# Minibinder variants against a HypC/HybG/HupF family chaperone

The target is a HypC/HybG/HupF family hydrogenase formation chaperone.

Target sequence: MCLAIPARVVEINGSNAKVDFGGAFRNVNVSLVDAKKDDYVLVHAGYAIQVMDEKEANETLKLWEEMLGK

Starting binder sequence: SQEEAEERDVFRAILEVVEAGMPSAVAMMREVKRRIKRLARKHGMSSGRIRELIPRLMATVEDELARRAERKANQ

Structure prediction before any mutation:
């Protein structure tokens, strides 16, 4: 199962990162991917499993913003 | 209560979309958006309520998915 909300990497500290998860901050393990600050990642079960490409992240965020009435 | 029904329906809808196994992040978000729009009409939810509720419940769904994965790992 995969939650496909892009989470923006705010801070990386070793194998852990703080991510902005749709306005809620969460700590996730980033050891499975090559994530950098300001990358968008997909999170599953507390792990970043994929670094999203810029186009897919932008399209998904647009849909997110539309859902919130922006 | 009205607010409890709203939260329950929204949580369930998000979880159902995730469990259905969407083929991409865009596809998942499009389906979530469709279901939330329908629920907002059904319950008469204000845009302010949606903006407050949706980010929080998406994070709550991730917490539930993490708990389920942890239970499976312990079997």
């Amino acid at each position: 199962m995969c939650l496909a909300i892009p989470a923006r990497v705010v801070e990386i500290n070793g194998s852990n990162a703080k991510v902005d998860f749709g306005g809620a901050f969460r700590n996730v393990n980033v050891s499975l991917v090559d994530a950098k600050k300001d990358d968008y990642v997909l999170v599953h079960a507390g792990y970043a499993i994929q670094v999203m490409d810029e186009k897919e992240a932008n399209e998904t965020l647009k849909l997110w913003e539309e859902m919130l009435g922006k | 209560s009205q607010e409890e029904a709203e939260e329950r329906d929204v949580f369930r809808a998000i979880l159902e979309v995730v469990e259905a196994g969407m083929p991409s992040a865009v596809a998942m978000m499009r389906e979530v958006k469709r279901r939330i729009k329908r629920l907002a009409r059904k319950h008469g939810m204000s845009s302010g309520r949606i903006r407050e509720l949706i980010p929080r419940l998406m994070a709550t769904v991730e917490d539930e998915l993490a708990r389920r994965a942890e239970r499976k790992a312990n079997q």

Every structure and binding outcome described here is computed rather than measured.

## 1. V32L/I50L

Leucine replaces V32 in binder helix 2 and I50 in helix 3. The starting design cannot be placed reliably on the target, so their original contacts are unknown.

Predicted binding is stronger, and this variant becomes the running best. L32 rests against target M67, while L50 grazes target M67 and L68. Leucine may fit this hydrophobic stretch of helix better than the beta-branched residues do, though neither mutation is tested alone.

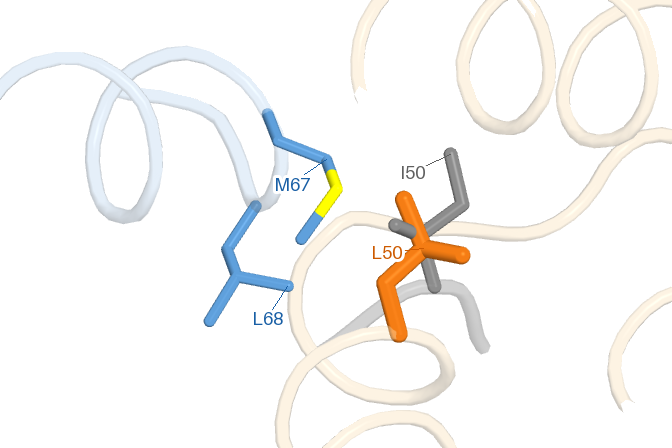
Binder mutation I50L beside target M67 and L68, with the old side chain gray, the new one orange and target residues blue. These views use one predicted model apiece and draw its polar contacts as dashes; only those that persist from model to model count as bonds in the text.

## 2. I36L/S47Y

In the running best, binder I36 in helix 2 lies against target M67, and S47 in helix 3 hydrogen-bonds to the backbone of target L68.

The pair makes predicted binding much weaker and is dropped. No reliable pose remains to inspect. Tyrosine may be too long to reproduce serine's hydrogen bond, or leucine may fit M67 poorly from position 36.

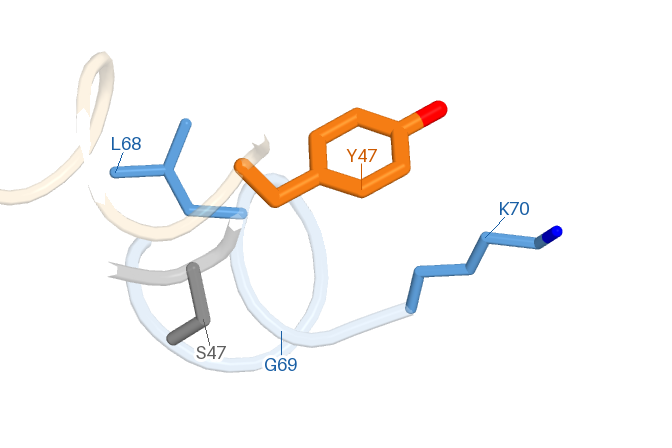
Binder mutation S47Y with target L68, G69 and K70.

## 3. L50F/D63G

Both mutations fall in binder helix 3, where L50 lightly contacts target M67 and L68 and D63 forms a salt bridge with target R26.

Predicted binding is far weaker, so the running best stands. The binder's placement becomes uncertain. Glycine cannot form the salt bridge and tends to destabilize helices, while phenylalanine could crowd its neighbors; either might be responsible.

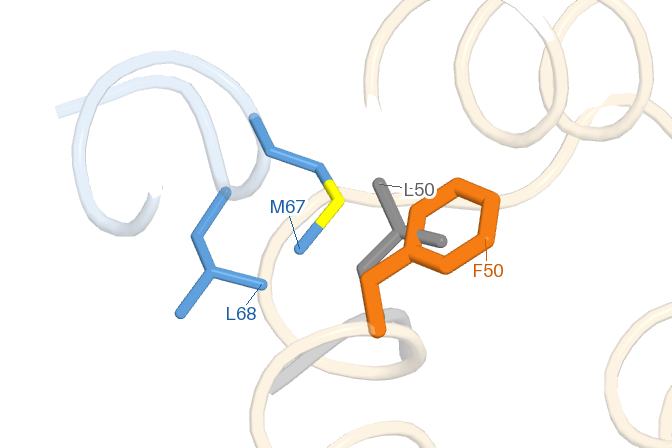
Binder mutation L50F near target M67 and L68.

## 4. M29W/M58V

Binder M29 in helix 2 sits against target T60, L63 and W64. From helix 3, binder M58 meets target I5 and W64.

Predicted binding is essentially unchanged, and both methionines stay. W29 keeps the old contacts and adds target M67, while V58 trades target I5 for F21. Binder D63 gains packing against target R26, but binder K37 loses its hydrogen bond to the M67 backbone. These sites seem to accept some other hydrophobic shapes, although opposing effects could be canceling.

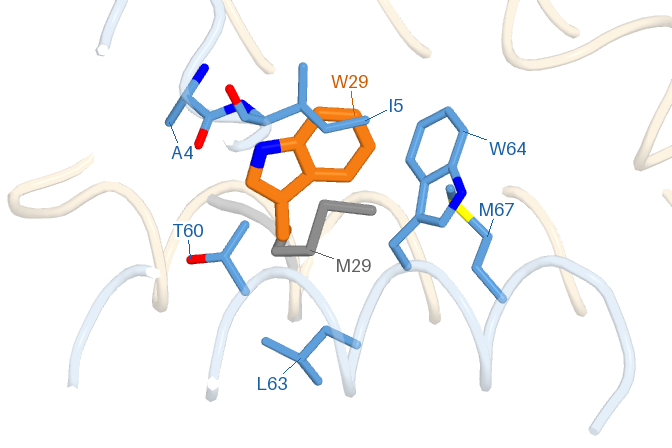
Binder mutation M29W among target T60, L63, W64 and M67.

## 5. V18T/E62A

Binder V18 in helix 1 contacts target M1 and L3. In helix 3, binder E62 lies against target L3, F21 and V43 and hydrogen-bonds to the backbone of A45 and G46.

The mutations leave predicted binding about level and are not kept. T18 only brushes target C2 and L3, and A62 retains just L3. The contacts do not explain why so much can be lost at so little cost.

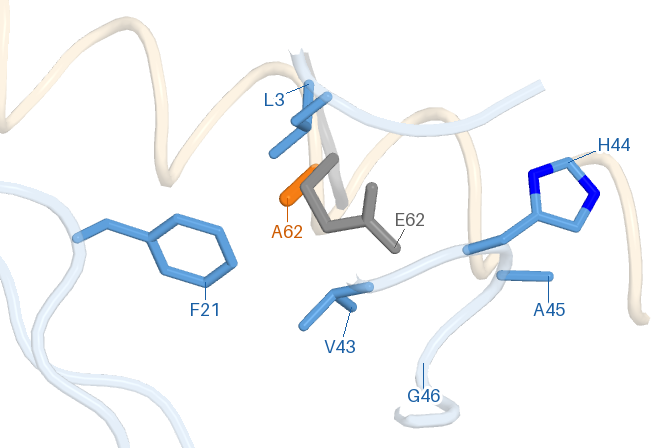
Binder mutation E62A with target L3, F21, V43, A45 and G46.

## 6. K33H/R51V

Binder K33 in helix 2 runs along target E66 and M67, forming a salt bridge with E66. Binder R51 in helix 3 pairs with target E65 and leans on L68.

Much weaker predicted binding rules this variant out, and it has no dependable pose. Valine is uncharged and histidine mostly neutral, so losing long, positive side chains beside the target's glutamates is a plausible cause. Valine also suits helices less well than arginine.

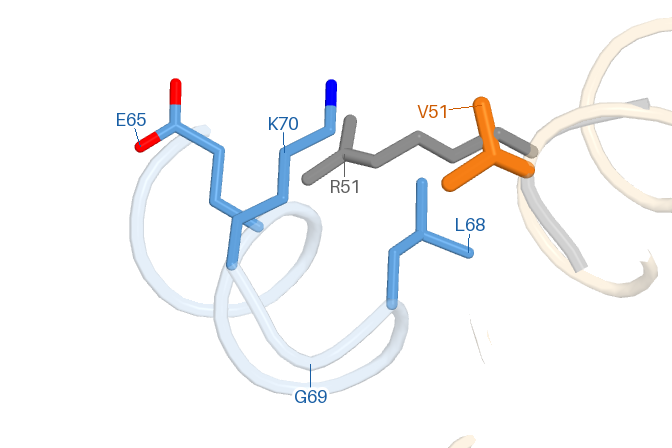
Binder mutation R51V near target E65 and L68.

## 7. V18I/I54D

Isoleucine replaces binder V18, which touches target M1 and L3. Aspartate replaces I54 in binder helix 3, which rests on target W64 and L68.

Predicted binding weakens sharply, and the running best is retained. The complex can no longer be modeled with confidence. I54D is the likelier cause, since burying a carboxylate against tryptophan and leucine is costly, but V18I may contribute.

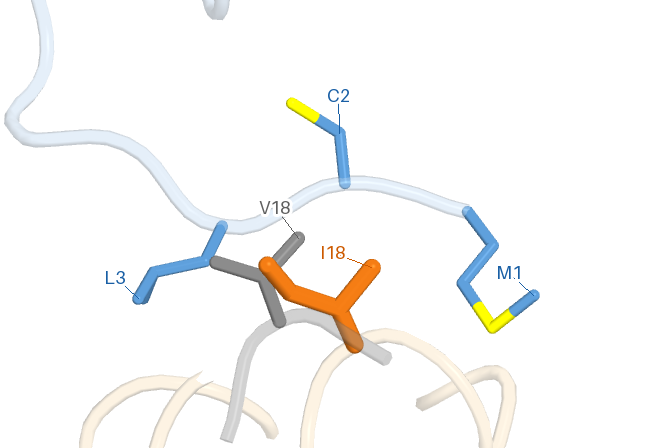
Binder mutation V18I beside target M1, C2 and L3.

## 8. F11K/A25P

F11 in binder helix 1 has no consistent contact with the target. A25, in the loop before binder helix 2, touches target A4 and E56.

There is little change in predicted binding, and neither mutation is adopted. K11 also finds no steady partner, while P25 keeps alanine's contacts and adds target L42 and M52. Binder M29 and M58 pick up target A4 and L3, respectively. Extra contacts need not translate into stronger predicted binding.

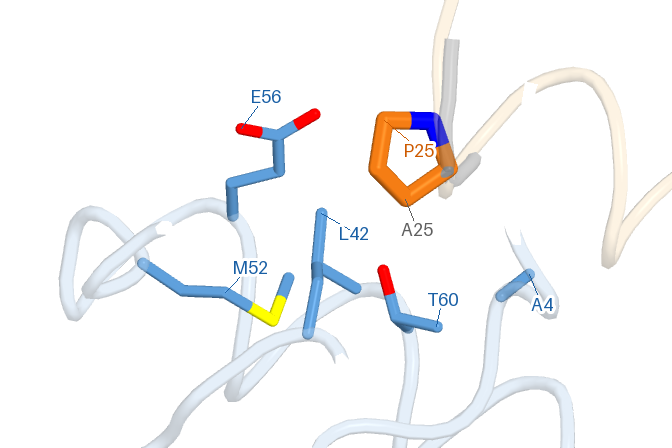
Binder mutation A25P with target A4, L42, M52 and E56.

## 9. R51K/I54L

These mutations alter binder R51, which pairs with target E65 and touches L68, and binder I54, which contacts target W64 and L68.

Predicted binding holds about steady, leaving the running best in place. K51 still touches L68 but lacks the salt bridge. L54 keeps its neighbors and adds target M67, whose backbone loses the hydrogen bond from binder K37. The E65 bridge appears dispensable here, with positive charge kept at 51 and a hydrophobic side chain at 54.

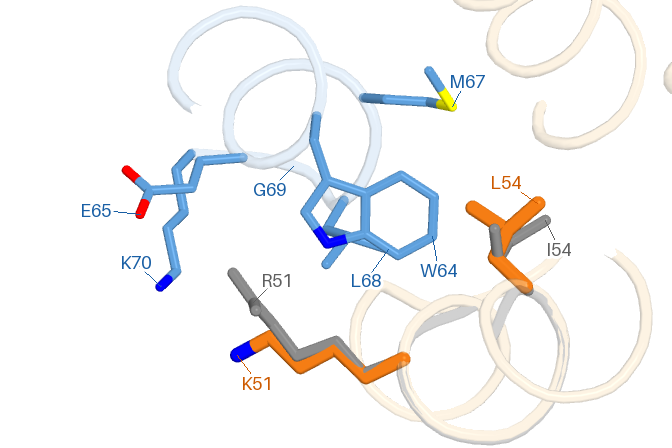
Binder mutations R51K/I54L with target W64, E65, M67 and L68.

## 10. E19L/M28L

Binder E19 in helix 1 skims target M1, and binder M28 in helix 2 lies against target L3 and A4.

With leucine at both positions, predicted binding is weaker, and the variant is set aside. L19 has no persistent contact, and L28 keeps only A4. Binder M29 and M58 gain target A4 and L3, but binder V18, P55 and E62 lose target L3, G23 and F21, respectively. Replacing flexible methionine with branched leucine may shift how the binder sits, though E19L could share the blame.

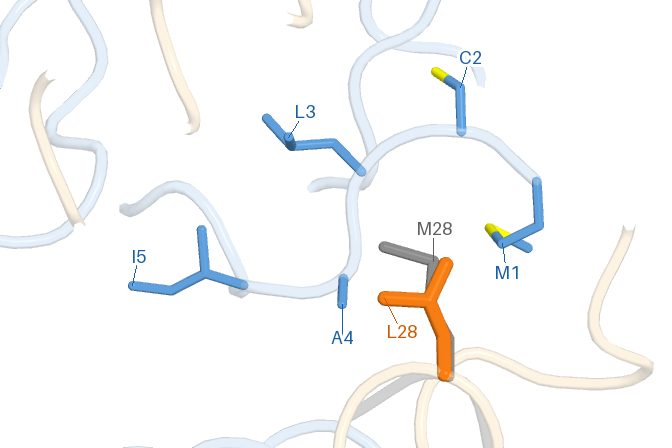
Binder mutation M28L beside target residues M1 through I5.

## 11. K37E/S47E

Binder K37 in helix 2 hydrogen-bonds to the backbone of target E66 and M67 and rests on M67. Binder S47 hydrogen-bonds to the backbone of target L68.

The two glutamates give stronger predicted binding and join the running best. E37 only grazes target E66, and E47 sits against target G69. Binder D63 gains packing against target R26, while binder K33 loses its salt bridge with E66. With several polar interactions gone, the contacts offer no clear explanation for the gain.

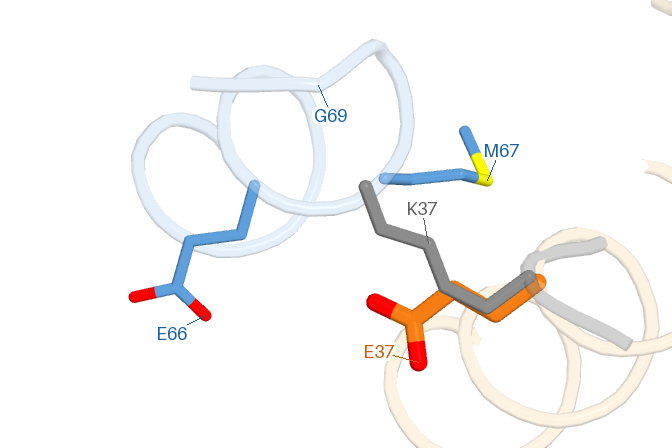
Binder mutation K37E near target E66, M67 and G69.

## 12. M22Y/M29I

M22, in the binder's loop, shares a backbone-to-backbone hydrogen bond with target C2. Binder M29 contacts target T60, L63 and W64.

This variant has far weaker predicted binding and is discarded. It yields no trustworthy pose. Beta-branched isoleucine may fit poorly at a site that accommodated methionine and tryptophan, or tyrosine may disturb the loop's backbone pairing.

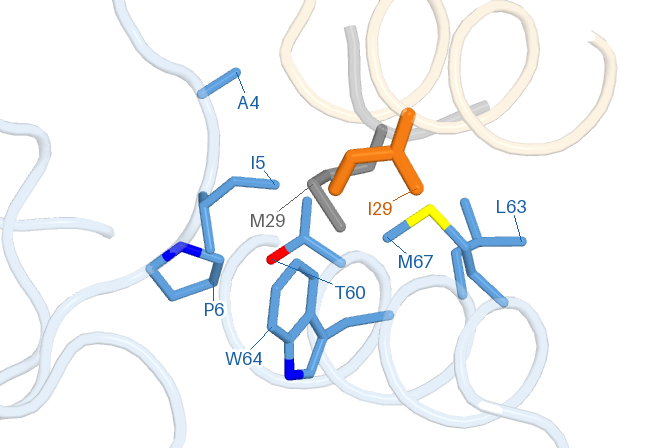
Binder mutation M29I among target P6, T60, L63 and W64.

## 13. P23W/I36N

Tryptophan replaces binder loop residue P23, which lightly touches target M1, and asparagine replaces binder I36, which rests on target M67.

Predicted binding becomes much weaker, so neither is carried forward. The binding arrangement is uncertain. Polar asparagine probably makes a poor partner for methionine, and exchanging rigid proline for bulky tryptophan could also reshape the loop.

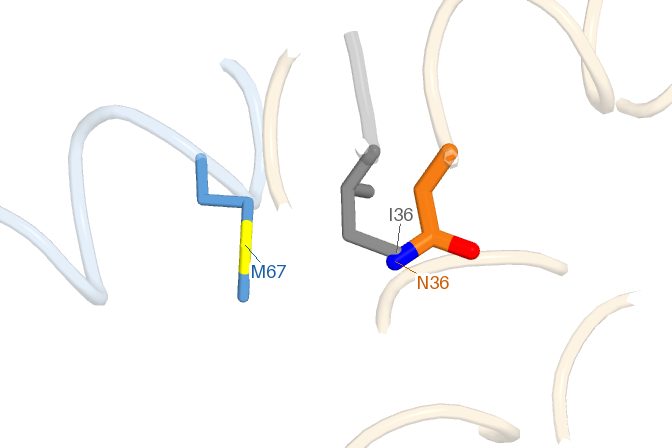
Binder mutation I36N beside target M67.

## 14. K33L/D63Y

In the running best, binder K33 lies along target E66 and M67, while binder D63 both packs against target R26 and forms a salt bridge with it.

The result is far weaker predicted binding, and the running best stays. No reliable contacts can be assigned. Each position has now been changed in two heavily penalized variants, which suggests that their charged side chains matter, although another mutation was always present.

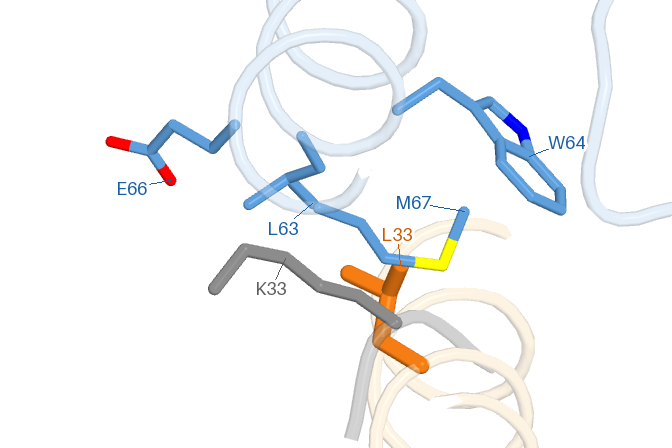
Binder mutation K33L with target L63, W64, E66 and M67.

## 15. M28L/E47F

Binder M28 now rests on target P6, and binder E47 on target G69.

Predicted binding comes out weaker, and both mutations are left behind. L28 contacts target A4 instead, while F47 covers target L68 and G69. Binder R51 swaps its salt bridge with target E65 for a hydrogen bond to the L68 backbone. Binder M58 gains target L3, but binder P55 and A59 lose target G22 and R26. M28L is shared with variant 10, hinting at a preference for methionine, though the aromatic ring at 47 may also shift the interface.

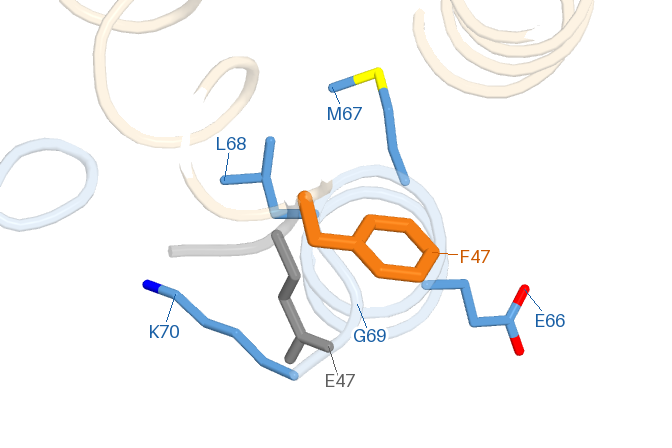
Binder mutation E47F beside target residues E66 through K70.

## 16. I54V/T60D

In binder helix 3, I54 contacts target W64 and L68, while T60 only just reaches target R26.

Stronger predicted binding makes this variant the running best. V54 preserves both hydrophobic contacts, and D60 forms a salt bridge with R26, joining binder D63 one helical turn away. The added charge pair is the likeliest explanation, but its effect cannot be separated from that of the smaller side chain at 54.

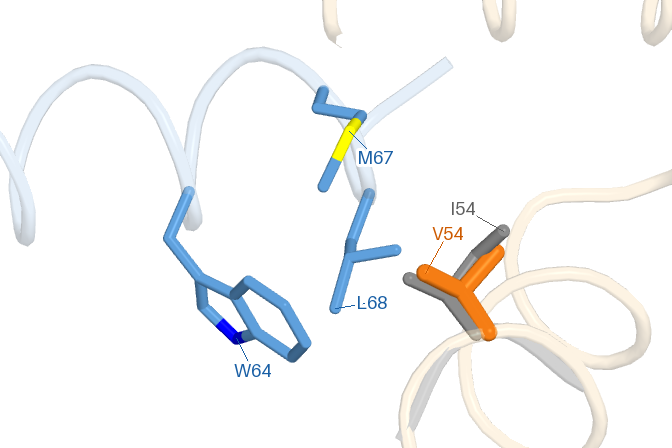
Binder mutation I54V with target W64, M67 and L68.

## 17. D60G/E62R

Binder D60 pairs with target R26. Binder E62 lies against target F21, V43, H44 and A45 and hydrogen-bonds to the backbone of A45 and G46.

Predicted binding is much weaker, and the variant is rejected. G60 makes no lasting contact, and R62 touches target L3 and F21 without the hydrogen bonds. Packing also shifts elsewhere, with binder V18, A25 and M28 losing target I5, L42 and P6. Since alanine was tolerated at 62, lost hydrogen bonds alone seem an insufficient cause. Arginine's bulk and charge, the missing salt bridge or glycine's flexibility could each contribute.

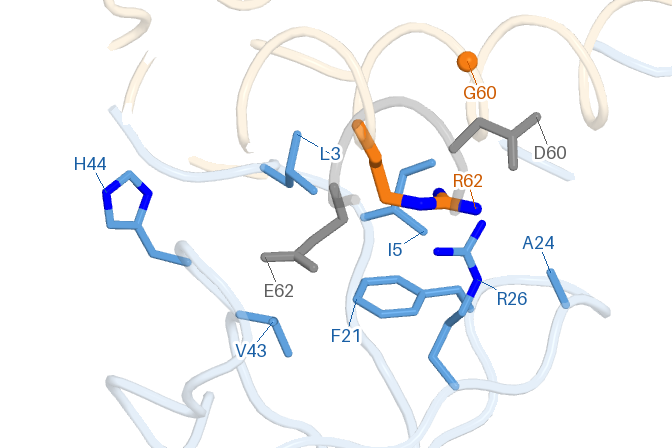
Binder mutations D60G/E62R with target L3, F21, R26, V43 and H44.

## The overall best and what the target wants

The overall best is variant 16, which carries V32L/K37E/S47E/I50L/I54V/T60D. Its predicted binding is far stronger than that of the starting design, and its interface is modeled with confidence.

Final binder sequence: SQEEAEERDVFRAILEVVEAGMPSAVAMMRELKRRIERLARKHGMSEGRLRELVPRLMADVEDELARRAERKANQ

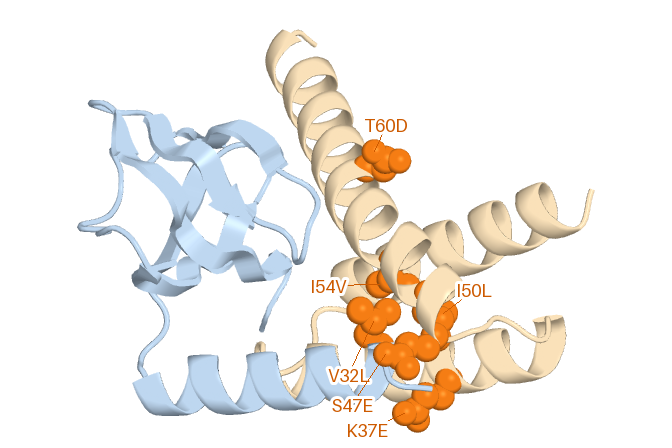
The final complex, with the target pale blue, the binder pale orange and side chains that differ from the start as orange spheres.

The predictions favor a hydrophobic surface against the target's C-terminal helix. Binder M29 covers target T60, L63 and W64, binder L32 and I36 meet target M67, and binder V54, P55 and M58 gather around target W64. Valine, isoleucine and leucine all appear acceptable at 54. Near the target's N-terminus, binder V18, M28 and V61 supply nonpolar contacts, and the backbone of binder M22 pairs with target C2.

Around this core, the favored design has acidic side chains at binder 60 and 63 facing target R26, and long basic ones at 30, 33 and 51 beside target E59, E66 and E65. Binder E62 reaches the backbone of target A45 and G46, though alanine is tolerated there. Glutamates at binder 37 and 47 are favored together, for unclear reasons.

The predictions argue against polar residues at binder 36 and 54, aromatics at 47 and 50, leucine at 28 or 36, isoleucine at 29, arginine at 62, bulky aromatics at 22 and 23, and removing the charges at 33, 51, 60 or 63. Every mutation was tested with a partner, so each of these single-position preferences remains an inference.